The target is DNA polymerase V from Enterobacterales, and the sequence used here may represent just one domain of it.

Target sequence: MARRYEIYSAFSSAICYETPRGQTVRASDFVRELASFNHHWTLEEASEWIGRYQLSFRLYAEHPGGDKEFFLMNMGRVQRGG

The starting binder was a nanobody of 121 residues: QVQLQESGGGLVQPGGSLRLSCAASGRIFSIIQMSWFRQAPGKEREFVAVAIRFPGKTFYADSVQGRFTVSRDDAKNTVYLQMNSLKPEDTAVYYCAIKINPGRSSKEEYWGQGTQVTVSS

The two are predicted to dock like this:
């Protein structure tokens, strides 16, 4: 099982910070970042993790091949617990 | 283009405390994580702690959980490691590392030179 910090590091690395919607993350980018930690998830696993654990992100697009894209709903989000 | 400077290492008795600092300077964009690793003589470098920008979480190696606290001051581009209840097995060179996202397709990782922590009577 992957170390939890590697999963969160991969997720944070997959965020695009300078889009018209602010911060967005595409499941395929998250899969690629996870692979750099030798964690080989499917698009579905990556999308499910985002939807389950990143509650400030919402699905707004689905690209060919089931590649979901999420955006950060609260661009001024206050850091909690961290 | 980015330089990291660790400080705060030294010699301390078992049960003592140290606070490490790592200041980043140079051309710095969005820092997505700041972390500490350590390497004891004859061992591989191991993860100690990380502060991750999104969702703003910290993580610790099991061996230091409850004794070490990582924090970051984004205004100063500085990460700290407060080390309490130090043990001889914490003796190592401590390295800080940062990961920067300067653009969509490019991620950069920088490492400091390390600072020695020695826990001994």
């Amino acid at each position: 099982m992957a170390r939890r910090y590697e999963i969160y590091s991969a997720f944070s690395s997959a965020i695009c910070y300078e889009t018209p919607r602010g911060q967005t993350v595409r499941a395929s980018d998250f899969v690629r970042e996870l692979a750099s930690f030798n964690h080989h998830w499917t698009l579905e696993e990556a999308s499910e993790w985002i939807g389950r654990y990143q509650l400030s992100f919402r699905l707004y697009a689905e690209h060919p091949g089931g590649d979901k894209e999420f955006f950060l709903m609260n661009m001024g989000r206050v850091q909690r617990g961290g | 283009q980015v330089q990291l400077q660790e400080s705060g290492g030294g010699l301390v008795q078992p049960g003592g405390s140290l606070r490490l600092s790592c200041a980043a300077s140079g051309r710095i964009f969005s820092i997505i994580q700041m972390s500490w690793f350590r390497q004891a003589p004859g061992k591989e470098r191991e993860f100690v702690a990380v502060a991750i920008r999104f969702p703003g979480k910290t993580f610790y190696a099991d061996s230091v959980q409850g004794r070490f606290t990582v924090s970051r001051d984004d205004a100063k581009n500085t990460v700290y490691l407060q080390m309490n209840s130090l043990k001889p097995e914490d003796t190592a060179v401590y390295y800080c590392a940062i990961k920067i996202n300067p653009g969509r397709s490019s991620k950069e990782e920088y490492w400091g030179q390390g600072t020695q922590v020695t826990v001994s009577s």

The site on the target comprised a helical stretch from Arg4 to Ala14, the loop from Ile15 to Thr19, and nearby residues including Glu33 and Gln54. Numbering runs sequentially along each chain and follows no antibody scheme. All structures and outcomes described here were computed, and none was measured in an experiment.

## Variant 1: Q33Y

In the starting design, Gln33 of the binder's CDR1 hydrogen-bonded to target Ser9. Against that design, Q33Y was predicted to make a better binder, and it became the current lead. Tyr33 packed against Ser9, while the binder's Phe54 gained a backbone hydrogen bond to target Ser12. A broad ring may have covered this part of the helix better than a flexible amide.

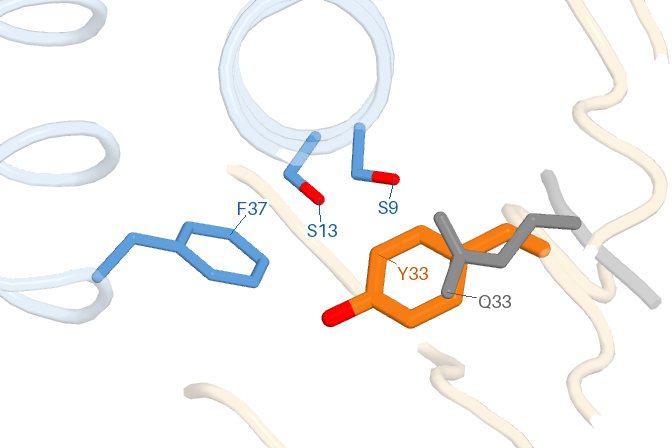
Q33Y near target Ser9, Ser13 and Phe37, with the old side chain in gray, the new one in orange and target residues in blue. Dashes in these pictures mark polar contacts in a single prediction; the description keeps to bonds found in a majority of the models.

## Variant 2: Y33S+F59V+G103T

Binder Tyr33 rested on target Ser9, Phe59 lay against target Arg4, Tyr5 and Tyr8, and Gly103 grazed target Ser13 and Arg32. The Y33S+F59V+G103T mutant was expected to bind far less avidly than the current lead and was dropped. It could not be placed reliably on the target. Losing both rings plausibly stripped packing from the helix, although G103T may also have contributed.

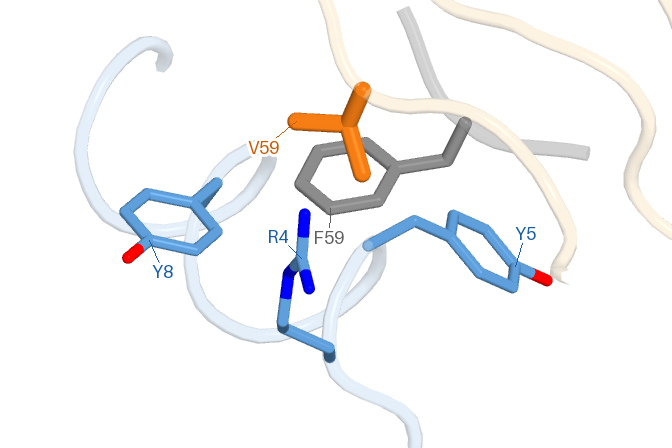
F59V beside target Arg4, Tyr5 and Tyr8.

## Variant 3: I32L+F54L+K99R

Binder Ile32 touched target Ser12 and Ser13, Phe54 sat among target Phe11, Ile15, Phe57 and Leu72, and Lys99 formed a salt bridge with target Glu33. The I32L+F54L+K99R variant was predicted to bind about as strongly as the current lead, which stayed in place. Leu54 still reached Ile15 and Leu72, and Arg99 kept the salt bridge, so these conservative mutations apparently preserved the chemistry that mattered.

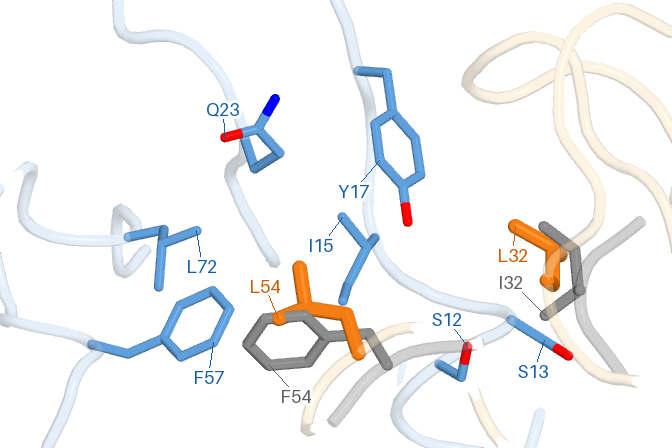
F54L and I32L with target Ser12, Ser13, Ile15, Tyr17 and Leu72.

## Variant 4: N101Q

Asn101, in the binder's CDR3, had no lasting contact in the current lead. Modelled in complex with the target, the N101Q variant seemed much the same as a binder and was not kept. The longer Gln101 only brushed target Ile15 and Tyr17, probably too lightly to matter.

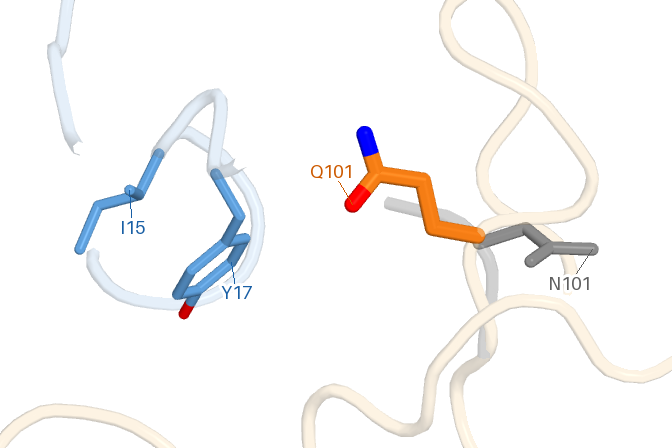
N101Q next to target Ile15 and Tyr17.

## Variant 5: I52L+R53V+N101Q+K107R

The binder was altered by I52L+R53V+N101Q+K107R. Its Ile52 had touched target Tyr8 and Ser9, Arg53 had leaned on target Tyr17, Asn101 had been unengaged, and Lys107 had paired with target Glu33. The predicted grip tightened, and this variant became the current lead.

The binder shifted on the target. Leu52 kept the helix contacts and Val53 made no steady one, while Gln101 hydrogen-bonded to the target backbone at Ile15 and Tyr17, and Arg107 did so at Ser13 and Ile15. These backbone bonds may explain the gain. Since N101Q alone had made no clear difference, any benefit from it seemed to depend on the other mutations.

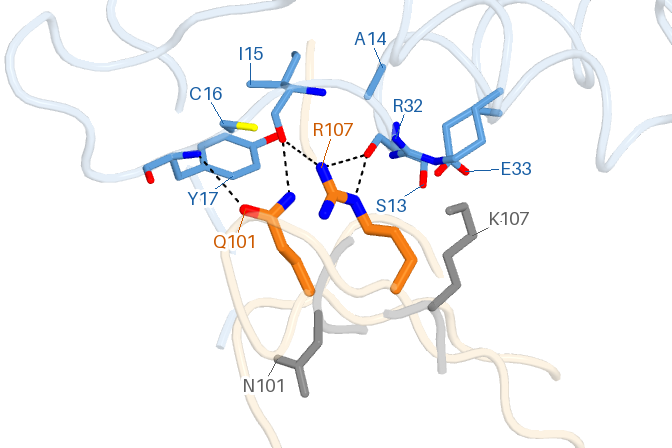
K107R and N101Q alongside target Ser13 to Tyr17, Arg32 and Glu33.

## Variant 6: I31V+P55L+R104N

Binder Ile31 and Pro55 had no regular partners, and Arg104 lay against target Cys16. Compared with the current lead, I31V+P55L+R104N was predicted to give a better binder, and all three mutations were carried forward. Val31 remained unengaged, Leu55 reached target Phe11, and Asn104 kept the Cys16 contact while hydrogen-bonding to the backbone of target Glu18. The hydrophobic contact, the new bond or both could have been responsible.

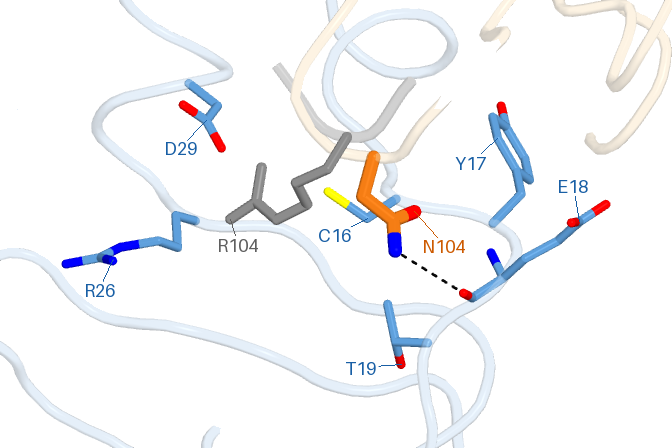
R104N with target Cys16 to Thr19, Arg26 and Asp29.

## Variant 7: Y33T+Q101F+N104V

Binder Tyr33 covered target Ser9, while Gln101 and Asn104 hydrogen-bonded to the backbone of the target loop. The Y33T+Q101F+N104V mutant was expected to bind less avidly than the current lead and was set aside. Thr33 and Val104 held no stable contacts, Phe101 retained only packing on target Tyr17, and the salt bridge from binder Lys99 disappeared. Nonpolar side chains cannot replace an amide's hydrogen bonds, which likely accounted for part of the loss.

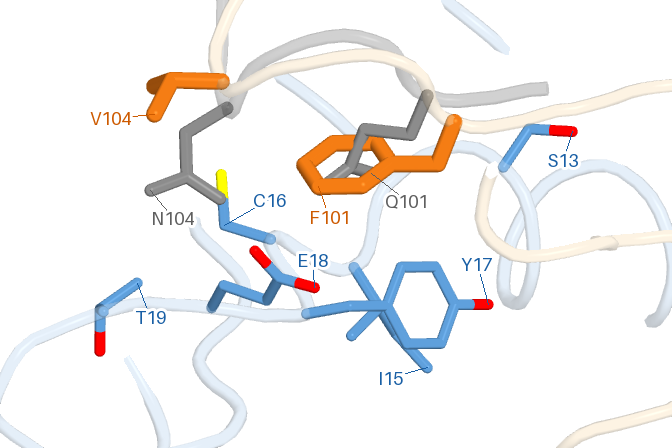
Q101F and N104V near target Ser13 and Ile15 to Thr19.

## Variant 8: Y33H+F59L

Binder Tyr33 and Phe59 both lay on the target helix, the former at Ser9 and the latter at Arg4, Tyr5 and Tyr8. The Y33H+F59L variant was predicted to bind less strongly, so the current lead stood. His33 and Leu59 kept the same partners, but binder Val50 lost touch with target Tyr5. The smaller side chains perhaps covered the surface less completely.

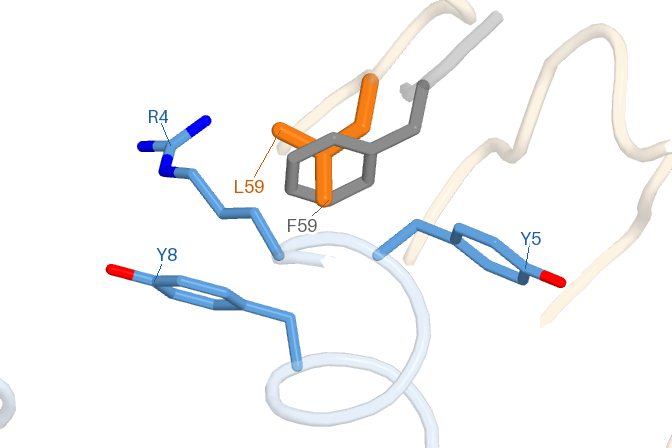
F59L beside target Arg4, Tyr5 and Tyr8.

## Variant 9: F54W+K99I

Binder Phe54 nestled against target Ile15, Tyr17, Gln23 and Leu72, and Lys99 bonded to target Ser13 and Glu33. Modelled with the target, the F54W+K99I variant seemed a far weaker binder and was discarded. No dependable binding arrangement emerged. Tryptophan may have been too bulky, and isoleucine could not form a salt bridge, but the two effects could not be separated.

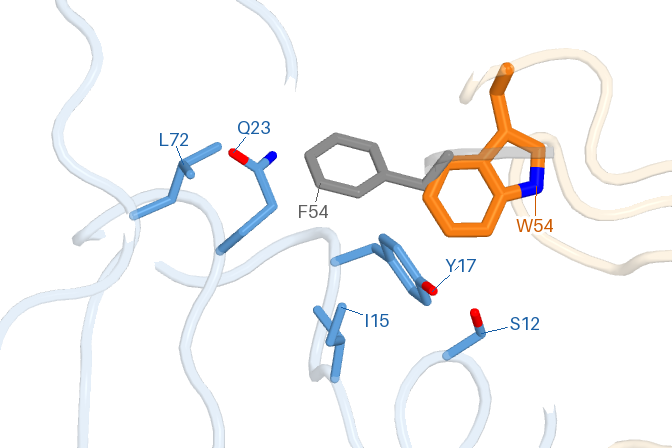
F54W, laid onto the earlier design's pose, with target Ser12, Ile15, Tyr17, Gln23 and Leu72.

## Variant 10: S30N+F54V

The mutations S30N+F54V replaced binder Ser30, which hydrogen-bonded to target Glu18, and Phe54, which touched target Ile15, Tyr17, Gln23 and Leu72. The computed grip tightened, making this the current lead.

Asn30 kept the Glu18 bond and added packing on Tyr17, whereas Val54 retained only Ile15 and Tyr17. The backbone of binder Val31 now bonded to Tyr17, and binder Leu55 reached target Tyr8 and Gln54. The smaller valine may have let its neighbours settle closer, though Asn30 could equally deserve the credit.

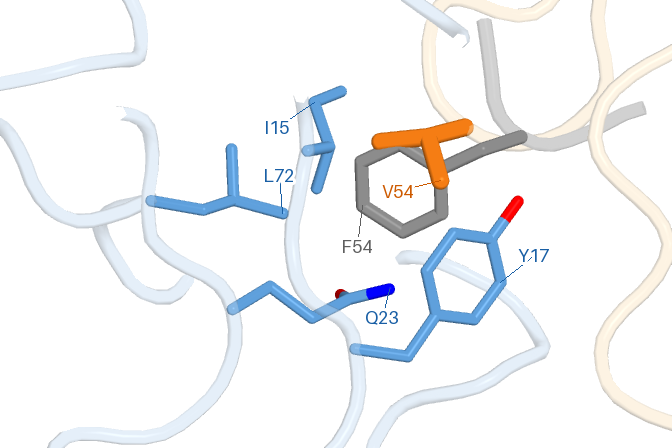
F54V among target Ile15, Tyr17, Gln23 and Leu72.

## Variant 11: N30Q+Y33Q+R107K

Binder Asn30 engaged target Tyr17 and Glu18, Tyr33 covered target Ser9, and Arg107 bonded to the target backbone. Against the current lead, N30Q+Y33Q+R107K was predicted to leave a far poorer binder and was rejected. Lys107 kept the backbone bonds and Gln33 gained a bond to target Ser13, but Gln30 lost Glu18 and binder Val31 lost Tyr17. Disruption of CDR1 seemed the likely cause, consistent with the earlier preference for tyrosine over glutamine at position 33.

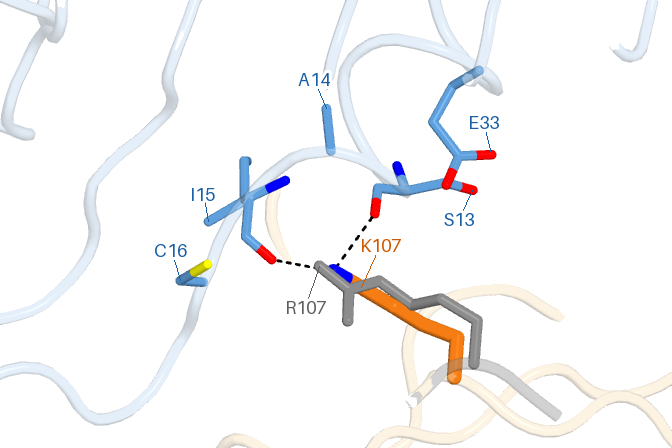
R107K with target Ser13 to Cys16 and Glu33.

## Variant 12: Y33P+L52I+L55V+G56I

Binder Tyr33 touched target Ser9, Leu52 touched target Tyr8, and Leu55 spanned target Tyr8, Phe11 and Gln54, while Gly56 had no consistent partner. The Y33P+L52I+L55V+G56I mutant was expected to bind far less avidly than the current lead and was dropped. Its position on the target was uncertain. Proline and beta-branched residues restrict the backbone, so CDR1 or CDR2 may have been distorted.

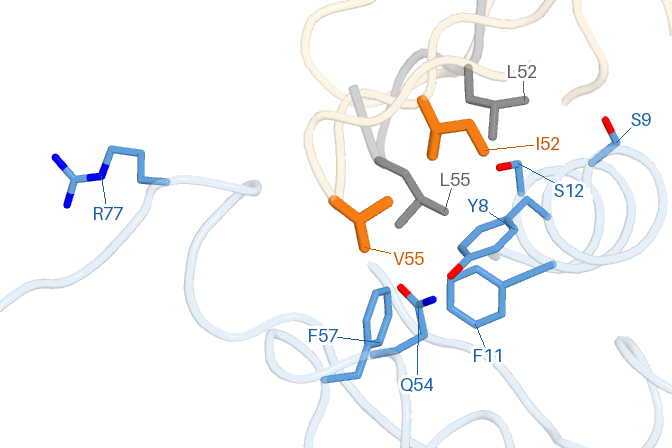
L55V and L52I near target Tyr8, Ser9, Phe11, Ser12 and Gln54.

## Variant 13: K99Q+N104I

Binder Lys99 bonded to target Ser13 and Glu33, and Asn104 touched target Cys16 and the backbone of Glu18. The K99Q+N104I variant was predicted to bind far less strongly and was not kept. Gln99 held Ser13 but lacked the salt bridge, while Ile104 packed against the loop without hydrogen-bonding to it. Contact alone apparently could not replace one or both of these polar interactions.

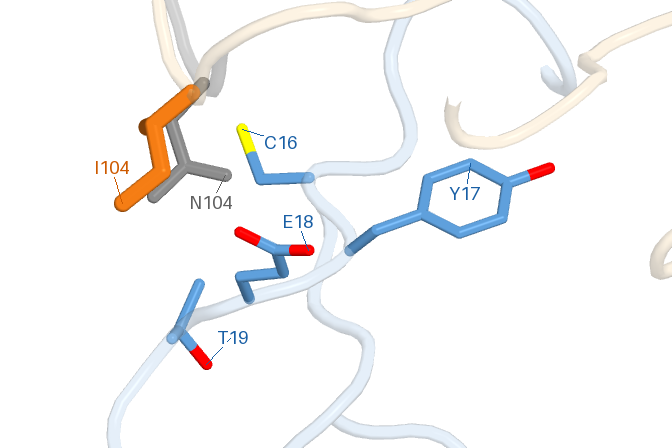
N104I beside target Cys16, Tyr17, Glu18 and Thr19.

## Variant 14: V54I+R107L

Binder Val54 rested on target Ile15 and Tyr17, and Arg107 bonded to the target backbone at Ser13 and Ile15. In the modelled complex, V54I+R107L seemed a weaker binder, leaving the current lead unchanged. Ile54 kept the same partners, but Leu107 merely lay against Ser13, and binder Asn30 lost its bond to target Glu18. Loss of arginine's hydrogen bonds was the simplest explanation, though V54I was not tested alone.

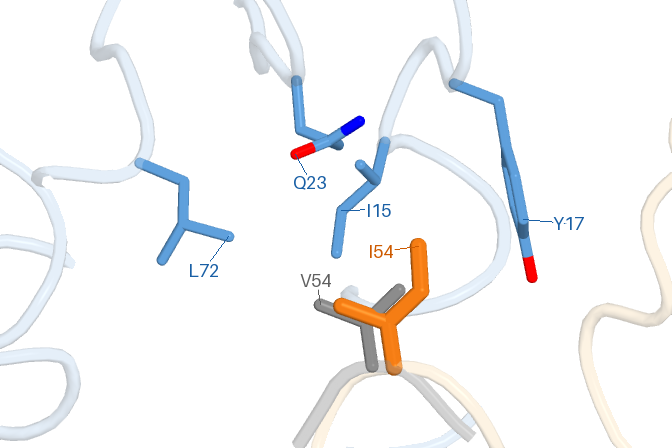
V54I among target Ile15, Tyr17, Gln23 and Leu72.

## Variant 15: L55D

The binder was changed by L55D alone, at a leucine that touched target Tyr8, Phe11 and Gln54. Its predicted grip loosened, and leucine was retained. Asp55 found no steady partner, and binder Val31 lost its bond to target Tyr17. A short, charged side chain was probably a poor match for this largely aromatic patch.

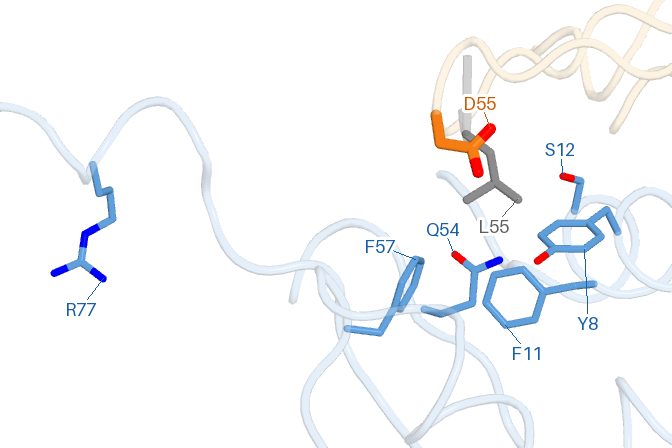
L55D near target Tyr8, Phe11, Gln54 and Phe57.

## Variant 16: V31D+L55Y

Binder Val31 bonded through its backbone to target Tyr17, and Leu55 occupied the patch at target Tyr8, Phe11 and Gln54. Against the current lead, V31D+L55Y was predicted to make a far poorer binder and was discarded. Asp31 lost the Tyr17 bond and only skimmed target Arg80 and Gly82, while Tyr55 exchanged leucine's packing for a hydrogen bond to Gln54. The ring may have fitted poorly, or the new charge may have displaced CDR1.

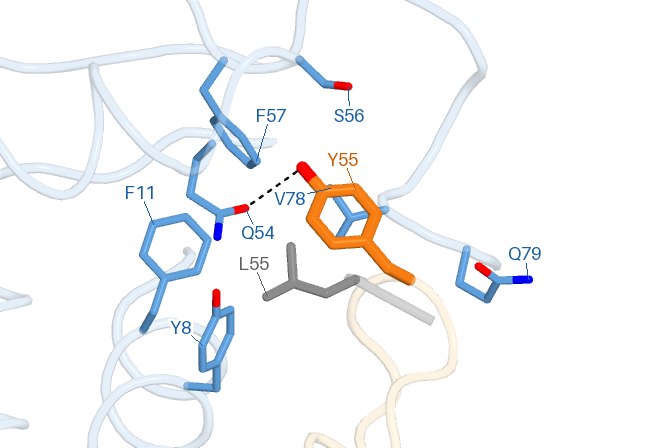
L55Y with target Tyr8, Phe11, Gln54, Ser56 and Phe57.

## The final design and what the target wants

Variant 10 was the best overall, and it was predicted to bind far better than the starting nanobody, with a confidently modelled interface. It carried S30N+I31V+Q33Y+I52L+R53V+F54V+P55L+N101Q+R104N+K107R.

Final sequence: QVQLQESGGGLVQPGGSLRLSCAASGRIFNVIYMSWFRQAPGKEREFVAVALVVLGKTFYADSVQGRFTVSRDDAKNTVYLQMNSLKPEDTAVYYCAIKIQPGNSSREEYWGQGTQVTVSS

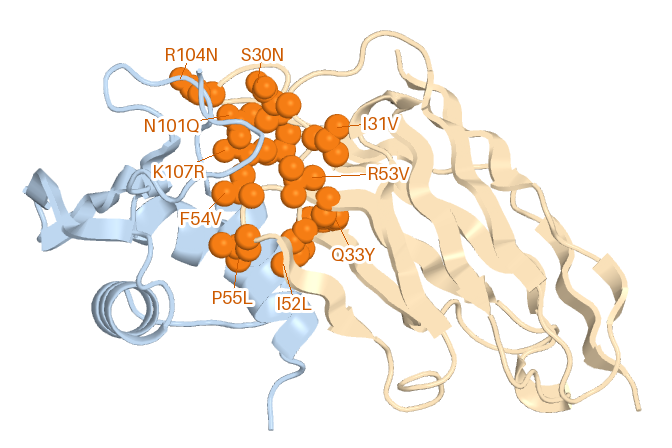
The final complex, with the target in pale blue, the binder in pale orange and side chains that differ from the start as orange spheres.

Along the target helix, the predictions favored aromatic and aliphatic packing from binder Tyr33, Leu52, Leu55 and Phe59, accompanied by Phe47 and Lys57, which were never varied. Single mutations supported tyrosine over glutamine at position 33 and leucine over aspartate at 55, while the other preferences were inferred from combinations. At binder position 54, a modest hydrophobic residue such as valine sufficed.

Around the target loop, the predictions favored hydrogen bonding, with binder Asn30 reaching target Glu18 and binder Gln101, Asn104 and Arg107 holding the target backbone. They also favored a positive charge at binder position 99, opposite target Glu33. The changes to avoid were those found in variants predicted to bind less well: replacing Tyr33, shrinking Phe59, putting aspartate or tyrosine at 55 or tryptophan at 54, neutralizing position 99, and exchanging the hydrogen-bonding side chains of CDR3 for nonpolar ones.